# Fitting an antibody to a charged, partly oily surface

A surface that mixes charged and oily side chains poses a chemical problem: a binder must cover the oily parts without burying charges that have no partner. Here the target is an FeS cluster biogenesis domain-containing protein, and the binder is an antibody Fv. All structures and binding outcomes below come from prediction, not measurement.

Target: MKCKITRNAAKVLKRELDKEENKDKKLRVLVTHAHGDHAHYGLDLDTPKENDVIVTTDKEIDVILEAGQPFLDGVKIDYLYFPEEGFVITNPSQGNHGDH

Starting binder: VH: EVQLQESGPSLVKPSQTLSLTCSVTGDSVTSRIWSWIRKFPGNKLEYMGYILYQGWTIYHPSLKSRISITRDTSKNQYYLQLNSVTTEDTATYYCASRSGDVWGAGTTVTVSS VL: DIVLTQSPATLSVTPGDSVSLSCRASQSISSLLHWYQQKSHESPRLLIKYASQSLSGIPSRFSGSGSGTDFTLSINSVETEDFGMYFCQQAKDLDWTFGGGTKLEIK

Folding the sequences together gives this model.
């Protein structure tokens, strides 16, 4: 499974992950709602469970993904400042009909 | 329609912890990114830190060892704690949306023996 | 920290004058700069977002320009209610900072 974190998102995530209370936690990407061929995503800090895969990104942030969840493979975590500030989680591979 | 109101002590002694409350009305404390900003004597503004939608926090590096921002969703409030204050922490403290479109009226805190 | 230097520190004008307030950043911040107004005994009021973006409810006489390191707030035909403090604030990265302010006062 693959996961990408942008540079902007990594800066925000590291500020939270580096806190003492989170020293044993990793970033989790989860599906909050799935409808047809797309999903809505959430972020949490958690410990790995039995059915999880840990992906180390090129930003040196480990990400927990539920194994075998197709909406999670290829997720991209970004942090945008415009038009509204916040995390934006997408999966470019889910919107590509026949391109994979 | 969104309103913010700061509350807390106006006088704090050196070495104590400054604790302030921001009460949010017209919006949920979990629906926006909320911040604490202070204005020193002499009209200098300092961005202290903010709390994200998820409850995660970002602090200005100069305050990182002393500051805590938390929230209570049941009371629709978020909070500032600033530990080990000195007279240099004397300021007017504002709560505000991160976007800067909504501000509280501010509360003046004096740190003095 | 990104330092924002505002000039002049004080600007004395007559109502009806047009003025420009300067904000200079110590490094490039692209267009990630906001302008605020603060009148005596009031909280700050957001005037301009992202260097030049106008906001609902802000008089059209306020406009912003610039990118990189040099930014300008323009007030076309100053009105008596415009006197007060003006601050720029950079929004690059996570560690936001404010300029020292410009006081706009009546001549």
């Amino acid at each position: 499974m693959k996961c990408k974190i942008t540079r902007n998102a990594a800066k925000v995530l590291k500020r939270e992950l580096d806190k003492e209370e989170n020293k044993d936690k990793k970033l989790r990407v989860l599906v909050t709602h799935a409808h047809g061929d797309h999903a809505h995503y959430g972020l949490d800090l958690d410990t790995p469970k039995e059915n999880d895969v840990i992906v180390t990104t090129d930003k040196e942030i480990d990400v927990i993904l539920e194994a075998g969840q197709p909406f999670l493979d290829g997720v991209k975590i970004d942090y945008l400042y415009f038009p509204e500030e916040g995390f934006v989680i997408t999966n470019p591979s889910q919107g590509n009909h026949g391109d994979h | 329609e969104v309103q913010l109101q700061e509350s807390g002590p106006s006088l704090v002694k050196p070495s104590q912890t400054l604790s302030l409350t921001c009460s949010v009305t017209g919006d949920s404390v979990t629906s926006r990114i909320w911040s604490w900003i202070r204005k020193f004597p002499g009209n200098k503004l300092e961005y202290m830190g903010y709390i994200l939608y998820q409850g995660w926090t970002i602090y200005h590096p100069s305050l990182k060892s002393r500051i805590s921002i938390t929230r209570d969703t049941s009371k629709n409030q978020y909070y500032l704690q600033l530990n080990s204050v000195t007279t240099e922490d004397t300021a007017t403290y504002y709560c505000a949306s991160r976007s800067g479109d909504v501000w509280g009226a501010g509360t003046t805190v004096t740190v003095s023996s | 920290d990104i330092v924002l230097t505002q000039s002049p520190a004080t600007l004395s004008v007559t109502p009806g004058d047009s003025v420009s307030l300067s904000c200079r950043a110590s490094q490039s911040i692209s267009s990630l700069l906001h302008w605020y107004q603060q009148k005596s005994h009031e909280s700050p009021r957001l005037l301009i977002k992202y260097a030049s973006q106008s906001l609902s409810g802000i008089p059209s006489r306020f406009s912003g320009s610039g990118s990189g390191t040099d930014f300008t707030l323009s007030i076309n035909s100053v009105e008596t209610e415009d006197f007060g403090m003006y601050f720029c604030q950079q929004a690059k990265d996570l560690d936001w900072t404010f300029g020292g302010g410009t006081k706009l006062e009546i001549k």

Numbering runs sequentially along each chain. Binder residues are marked heavy or light, and all others are the target's. Each variant is built on the template, the best design so far.

## Heavy W56A and light Y50I

Heavy W56, in CDR-H2, rests against L13, E16, L43, D44, L45 and F87. Light Y50, in CDR-L2, touches F82 and hydrogen-bonds to the Y81 backbone. True or false: these swaps would cost predicted binding?

True, and the loss is large. No reliable pose emerges. Alanine probably leaves the tryptophan's largely oily pocket empty, though the lost tyrosine hydroxyl may also matter.

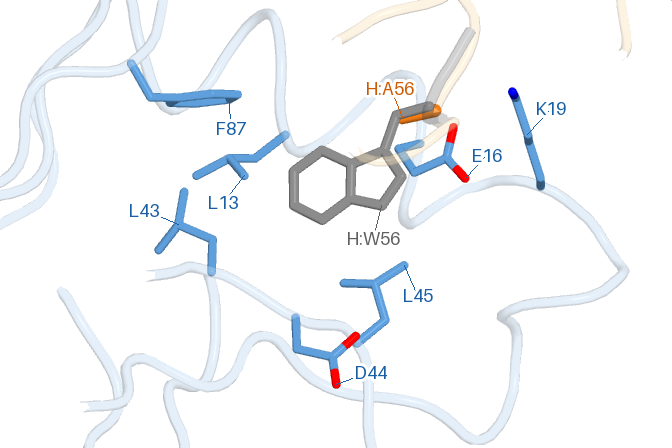
Heavy W56A laid onto the earlier pose near L13, L43, L45 and F87, with the old side chain gray, the new one orange and target residues blue. Throughout, dashed lines are the polar contacts of just the one model drawn; the text goes by what most predictions agree on, which may be fewer bonds.

## Heavy Y50E and light L94W

Heavy Y50, in CDR-H2, grazes E85. Light L94, in CDR-L3, nestles against K11, V12, R15 and Y81. Is the target expected to be held more firmly after these swaps?

No, far less firmly. The complex cannot be placed with confidence. Tryptophan may be too bulky for the leucine's space, and the new glutamate may repel E85.

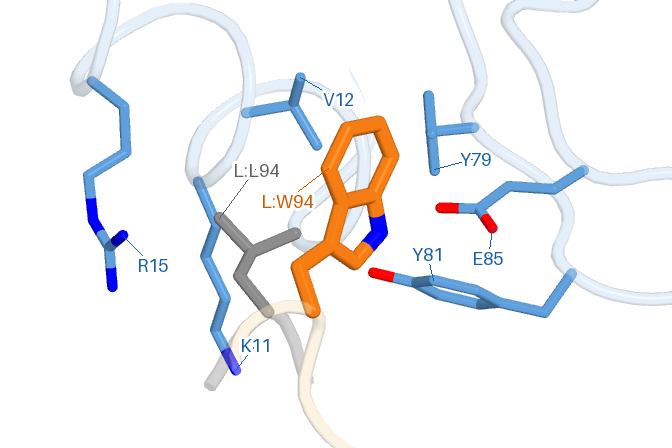
Light L94W laid onto the earlier pose near K11, V12, R15 and Y81.

## Heavy R32H and light S52T

Neither heavy R32, in CDR-H1, nor light S52, in CDR-L2, keeps steady contact with the target. Does this variant gain or lose predicted affinity?

It gains, and becomes the template. The new residues make no lasting contact either, so the contacts do not explain the improvement.

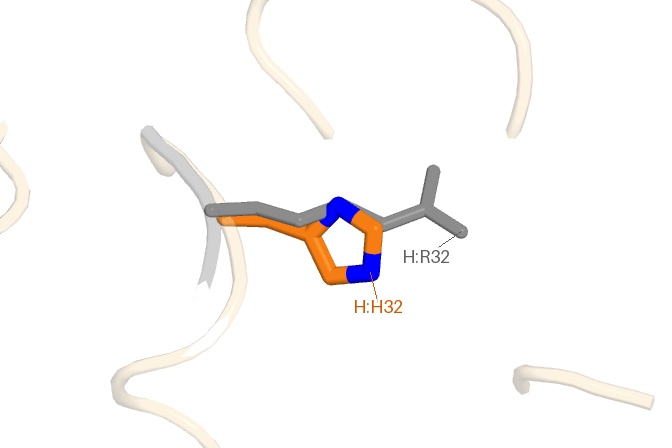
Heavy R32H, with no target residue near enough to draw.

## Heavy Y50T and light D95E

Heavy Y50 only brushes E85, while light D95, in CDR-L3, forms a salt bridge with R15. Is this pair deleterious to modelled binding?

No, it is strongly advantageous, and both swaps are carried forward. Light E95 keeps the bridge, heavy T50 has no steady contact, and heavy I58 stops packing against R15. The longer acid may reach R15 more comfortably, or removing the ring may relieve crowding. Neither swap can be credited alone.

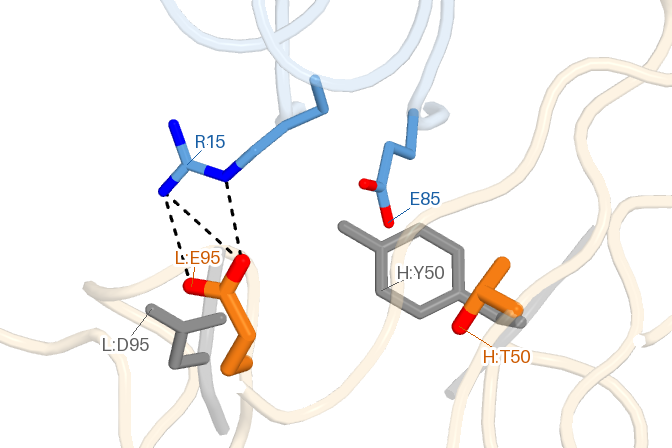
Light D95E and heavy Y50T, shown with R15 and E85.

## Heavy T57W and light L94E

Heavy T57, in CDR-H2, makes backbone hydrogen bonds to E16 and K19, plus a further hydrogen bond to K19. Light L94 lies against K11, V12, R15 and Y81. After these swaps, does predicted binding go down?

Yes, steeply, leaving no dependable pose. Despite the positive charges nearby, glutamate is probably a poor cover for V12, and tryptophan may disturb the threonine's bonding.

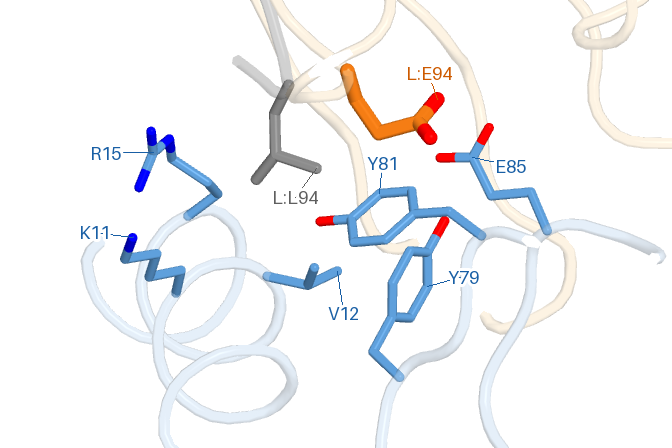
Light L94E laid onto the earlier pose near K11, V12 and R15.

## Heavy W56R and heavy R98K

Heavy W56 fills the pocket around L13, L43, L45 and F87. Heavy R98, in CDR-H3, lies against E85 and forms a salt bridge with it. Is computed binding enhanced in this variant?

No, it is greatly diminished, and the pose is uncertain. As with alanine, the oily pocket probably misses its aromatic ring. Lysine keeps the charge at heavy 98 but lacks arginine's flat, forked tip.

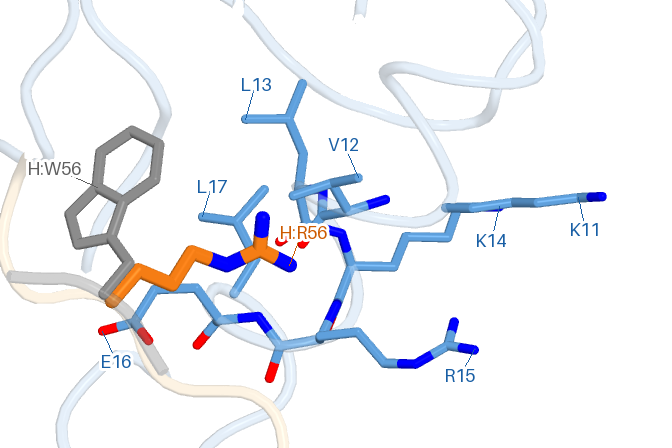
Heavy W56R laid onto the earlier pose near V12, L13, E16 and L17.

## Heavy Y53V, light Q53D and light K92E

Heavy Y53, in CDR-H2, skims E85, and light Q53, in CDR-L2, skims F82. Light K92, in CDR-L3, has no steady partner. True or false: these swaps would weaken predicted binding?

False; it improves, and all three enter the template. Heavy V53 and light D53 make no lasting contact, light E92 just reaches K11, and light L94 no longer packs against Y81. An acid may suit K11 better than another lysine does, but the contact is faint and the credit cannot be divided.

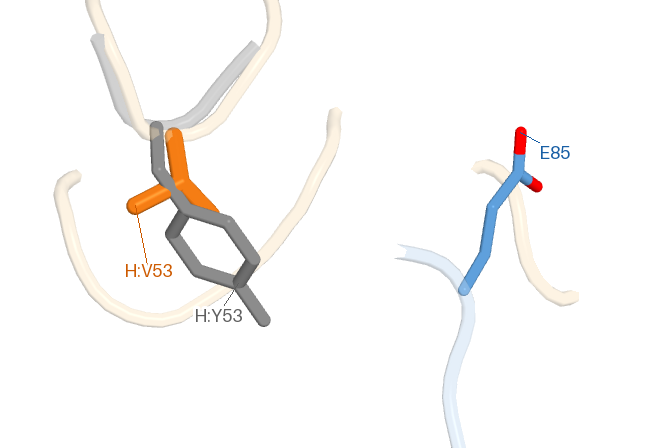
Heavy Y53V, shown with E85.

## Heavy R98Q and light L94P

Heavy R98 pairs with E85, and light L94 now covers K11, V12 and R15. Would this variant be expected to grip more firmly than the template?

No, much less firmly. Heavy Q98 touches and hydrogen-bonds to E85 but offers no charge. Light P94 keeps only R15. New packing by heavy I58 on R15, and by light L32 and light Y50 on Y81, apparently cannot replace the salt bridge and the leucine's coverage.

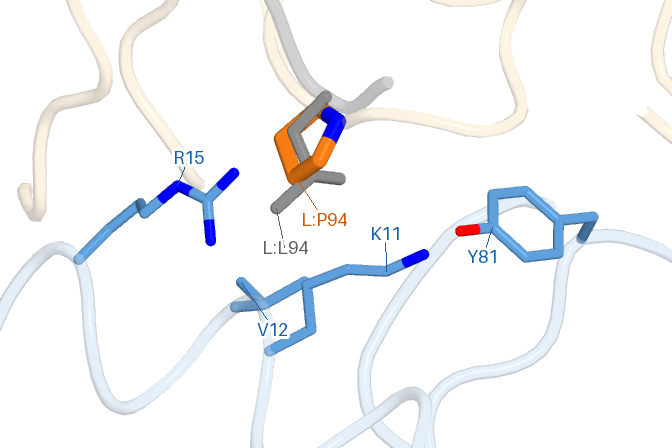
Light L94P, shown with K11, V12, R15 and Y81.

## Light Y50N and light L94V

Light Y50 by now only grazes Y81, while light L94 spans K11, V12 and R15. Does modelled affinity rise or fall?

It falls. Light N50 has no steady contact, and light V94 keeps only K11. Valine is oily but probably too short to span the patch.

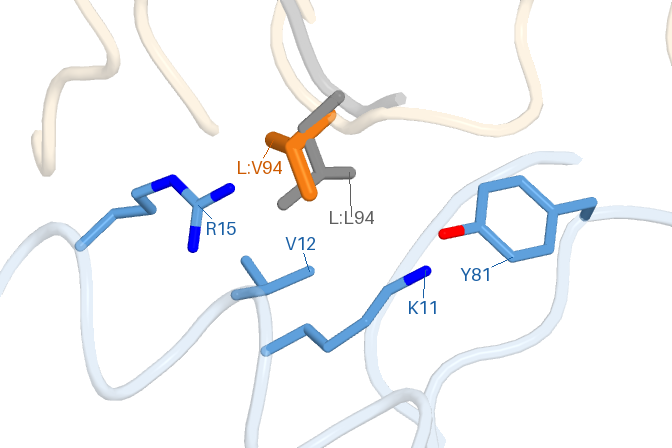
Light L94V, shown with K11, V12, R15 and Y81.

## Heavy Y59F and light L94F

Heavy Y59, in CDR-H2, is just within reach of K19, and light L94 sits on K11, V12 and R15. Are these swaps predicted to harm binding?

Yes, they are harmful. Heavy F59 has no steady contact, and heavy I58 regains R15. Light F94 touches V12 and Y79 but gives up K11 and R15, suggesting that shape matters here as well as oiliness.

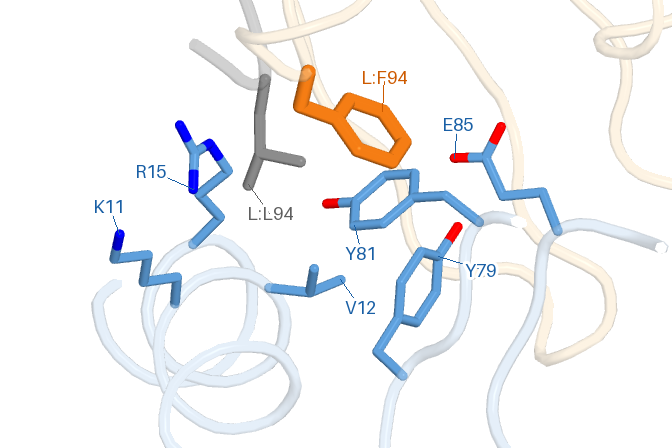
Light L94F, shown with K11, V12, R15 and Y79.

## Heavy I33M, light E92P and light E95K

Heavy I33, in CDR-H1, leans on E85. Light E92 brushes K11, and light E95 bridges to R15. Does computed binding drop after these swaps?

Yes, sharply, and the pose shifts. Heavy M33 and light K95 have no steady partners, light P92 grazes A34 and Q69, and heavy Q54 loses its packing on F87. Repulsion between the new lysine and R15 is one plausible cause.

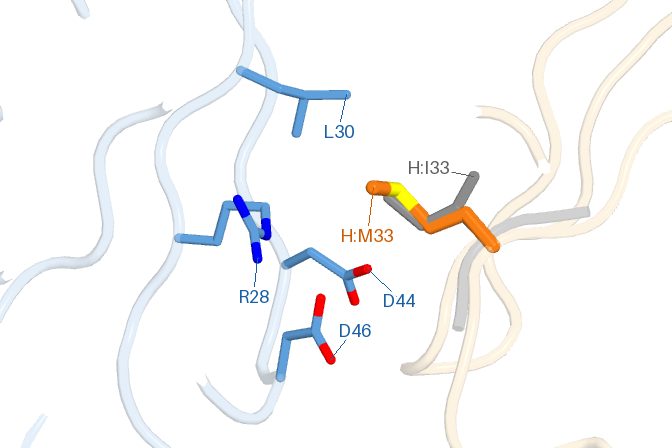
Heavy I33M, with the old binder laid onto the new pose, near R28, L30, D44 and D46.

## Heavy L52W and light E95D

Heavy L52, in CDR-H2, lightly touches V12, Y79 and F87. Light E95, the partner of R15, returns to aspartate. Is predicted binding enhanced?

No, it is much reduced. Heavy W52 packs against V12 and hydrogen-bonds to Y79, and light D95 keeps the salt bridge. R15 loses light L94 and gains heavy I58. The bulky ring may crowd the site, or the shorter acid may hold R15 less favorably.

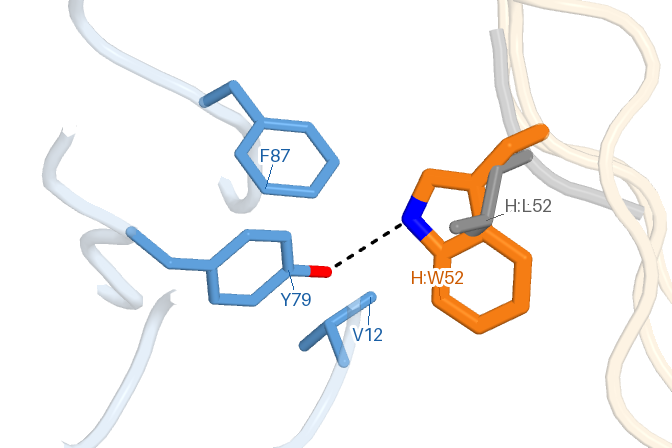
Heavy L52W, shown with V12, Y79 and F87.

## Heavy I33S and heavy I58V

Heavy I33 rests on E85, and heavy I58, in CDR-H2, skims R15. True or false: this pair would cost modelled affinity?

True, a great deal. Neither smaller residue keeps steady contact. Light L94 loses K11, although light Y50 picks up F82. Serine probably cannot supply isoleucine's packing against E85.

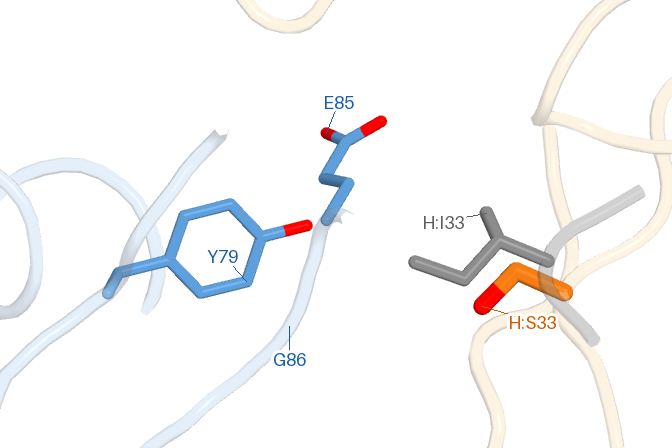
Heavy I33S, shown with Y79, E85 and G86.

## Heavy L52K and light L94Y

Heavy L52 borders V12, Y79 and F87, while light L94 covers K11, V12 and R15. Is a firmer hold predicted for this variant?

No, a far weaker one, with no trustworthy pose. Lysine brings a charge among oily neighbors, and tyrosine probably fits the leucine's space as awkwardly as the other rings.

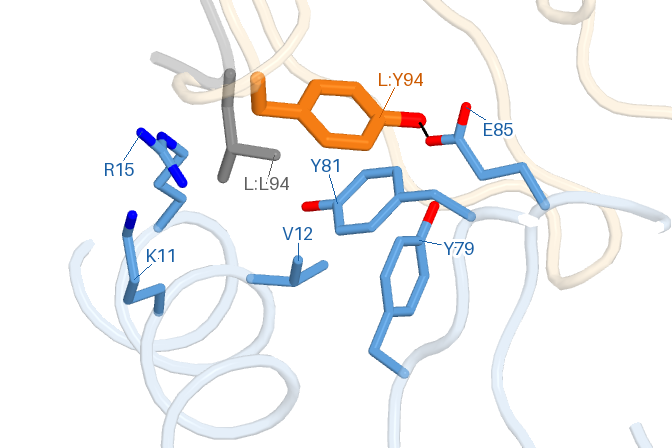
Light L94Y laid onto the earlier pose near K11, V12, R15 and Y79.

## Heavy I33L, heavy T57I and light L94F

Heavy I33 touches E85, heavy T57 bonds to E16 and K19, and light L94 lies across K11, V12 and R15. Does the variant gain or lose computed affinity?

It loses heavily. Heavy L33 keeps E85, but heavy I57 retains only the backbone bond to K19, and light F94 merely grazes V12, R15, Y79 and E85. Heavy H32 gains a hydrogen bond to E84, and heavy I58 packs against R15. The loss exceeds that of the earlier light L94F variant, perhaps because the threonine's hydroxyl is also gone.

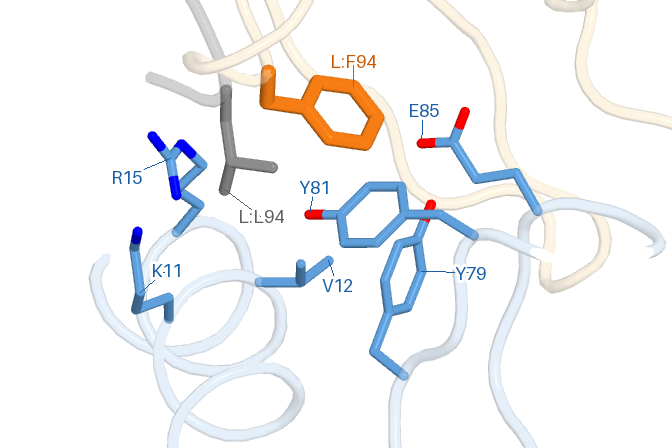
Light L94F, shown with V12, R15, Y79 and E85.

## Heavy T57R and light E95T

Heavy T57 holds E16 and K19, and light E95 holds R15. Are these swaps deleterious to predicted binding?

Yes, severely, and the binder moves. Heavy R57 finds no steady partner, and light T95 hydrogen-bonds to K19. Heavy L52 gains F87 and heavy Q54 gains G42 and L43, but heavy I33 and heavy R98 stop packing against E85, and light L94 leaves K11. Losing two polar anchors probably lets the pose slide.

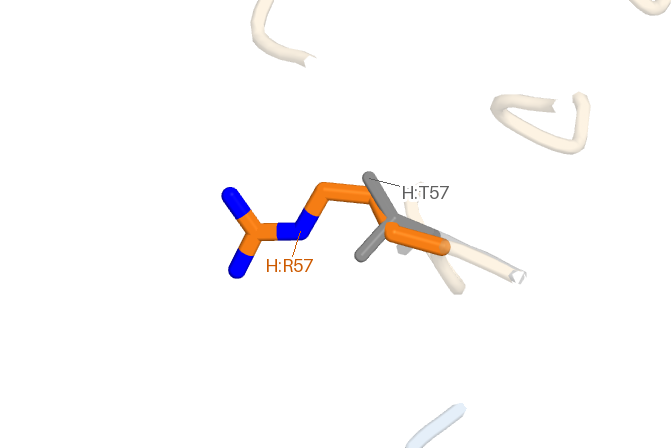
Heavy T57R, with the old binder laid onto the new pose and no target residue near enough to draw.

## The resulting design

The best design carries heavy R32H, Y50T and Y53V with light S52T, Q53D, K92E and D95E. It is predicted to bind far better than the start, with a confidently modelled interface.

Final binder: VH: EVQLQESGPSLVKPSQTLSLTCSVTGDSVTSHIWSWIRKFPGNKLEYMGTILVQGWTIYHPSLKSRISITRDTSKNQYYLQLNSVTTEDTATYYCASRSGDVWGAGTTVTVSS VL: DIVLTQSPATLSVTPGDSVSLSCRASQSISSLLHWYQQKSHESPRLLIKYATDSLSGIPSRFSGSGSGTDFTLSINSVETEDFGMYFCQQAEDLEWTFGGGTKLEIK

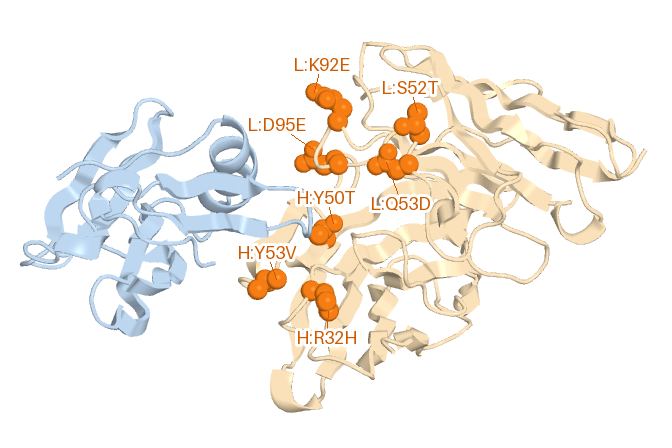
The final complex, with the target pale blue, the binder pale orange and side chains that differ from the start as orange spheres.

## What this target wants

Because swaps always come in groups, each preference is an inference. The predictions favor tryptophan at heavy 56 for the pocket around L13, L43, L45 and F87, with heavy Q54 also touching F87. Along the helix and just beyond it, they favor leucine at light 94 over K11, V12 and R15, glutamate at light 95 for R15, and threonine at heavy 57 for E16 and K19. For E85, they favor arginine at heavy 98 supported by isoleucine at heavy 33.

They disfavor shorter, charged, aromatic or proline replacements at light 94, bulk or charge at heavy 52, and removing either salt bridge. Extra contacts alone do not signal improvement. The predicted gains come from variants that keep the core chemistry and adjust its edges.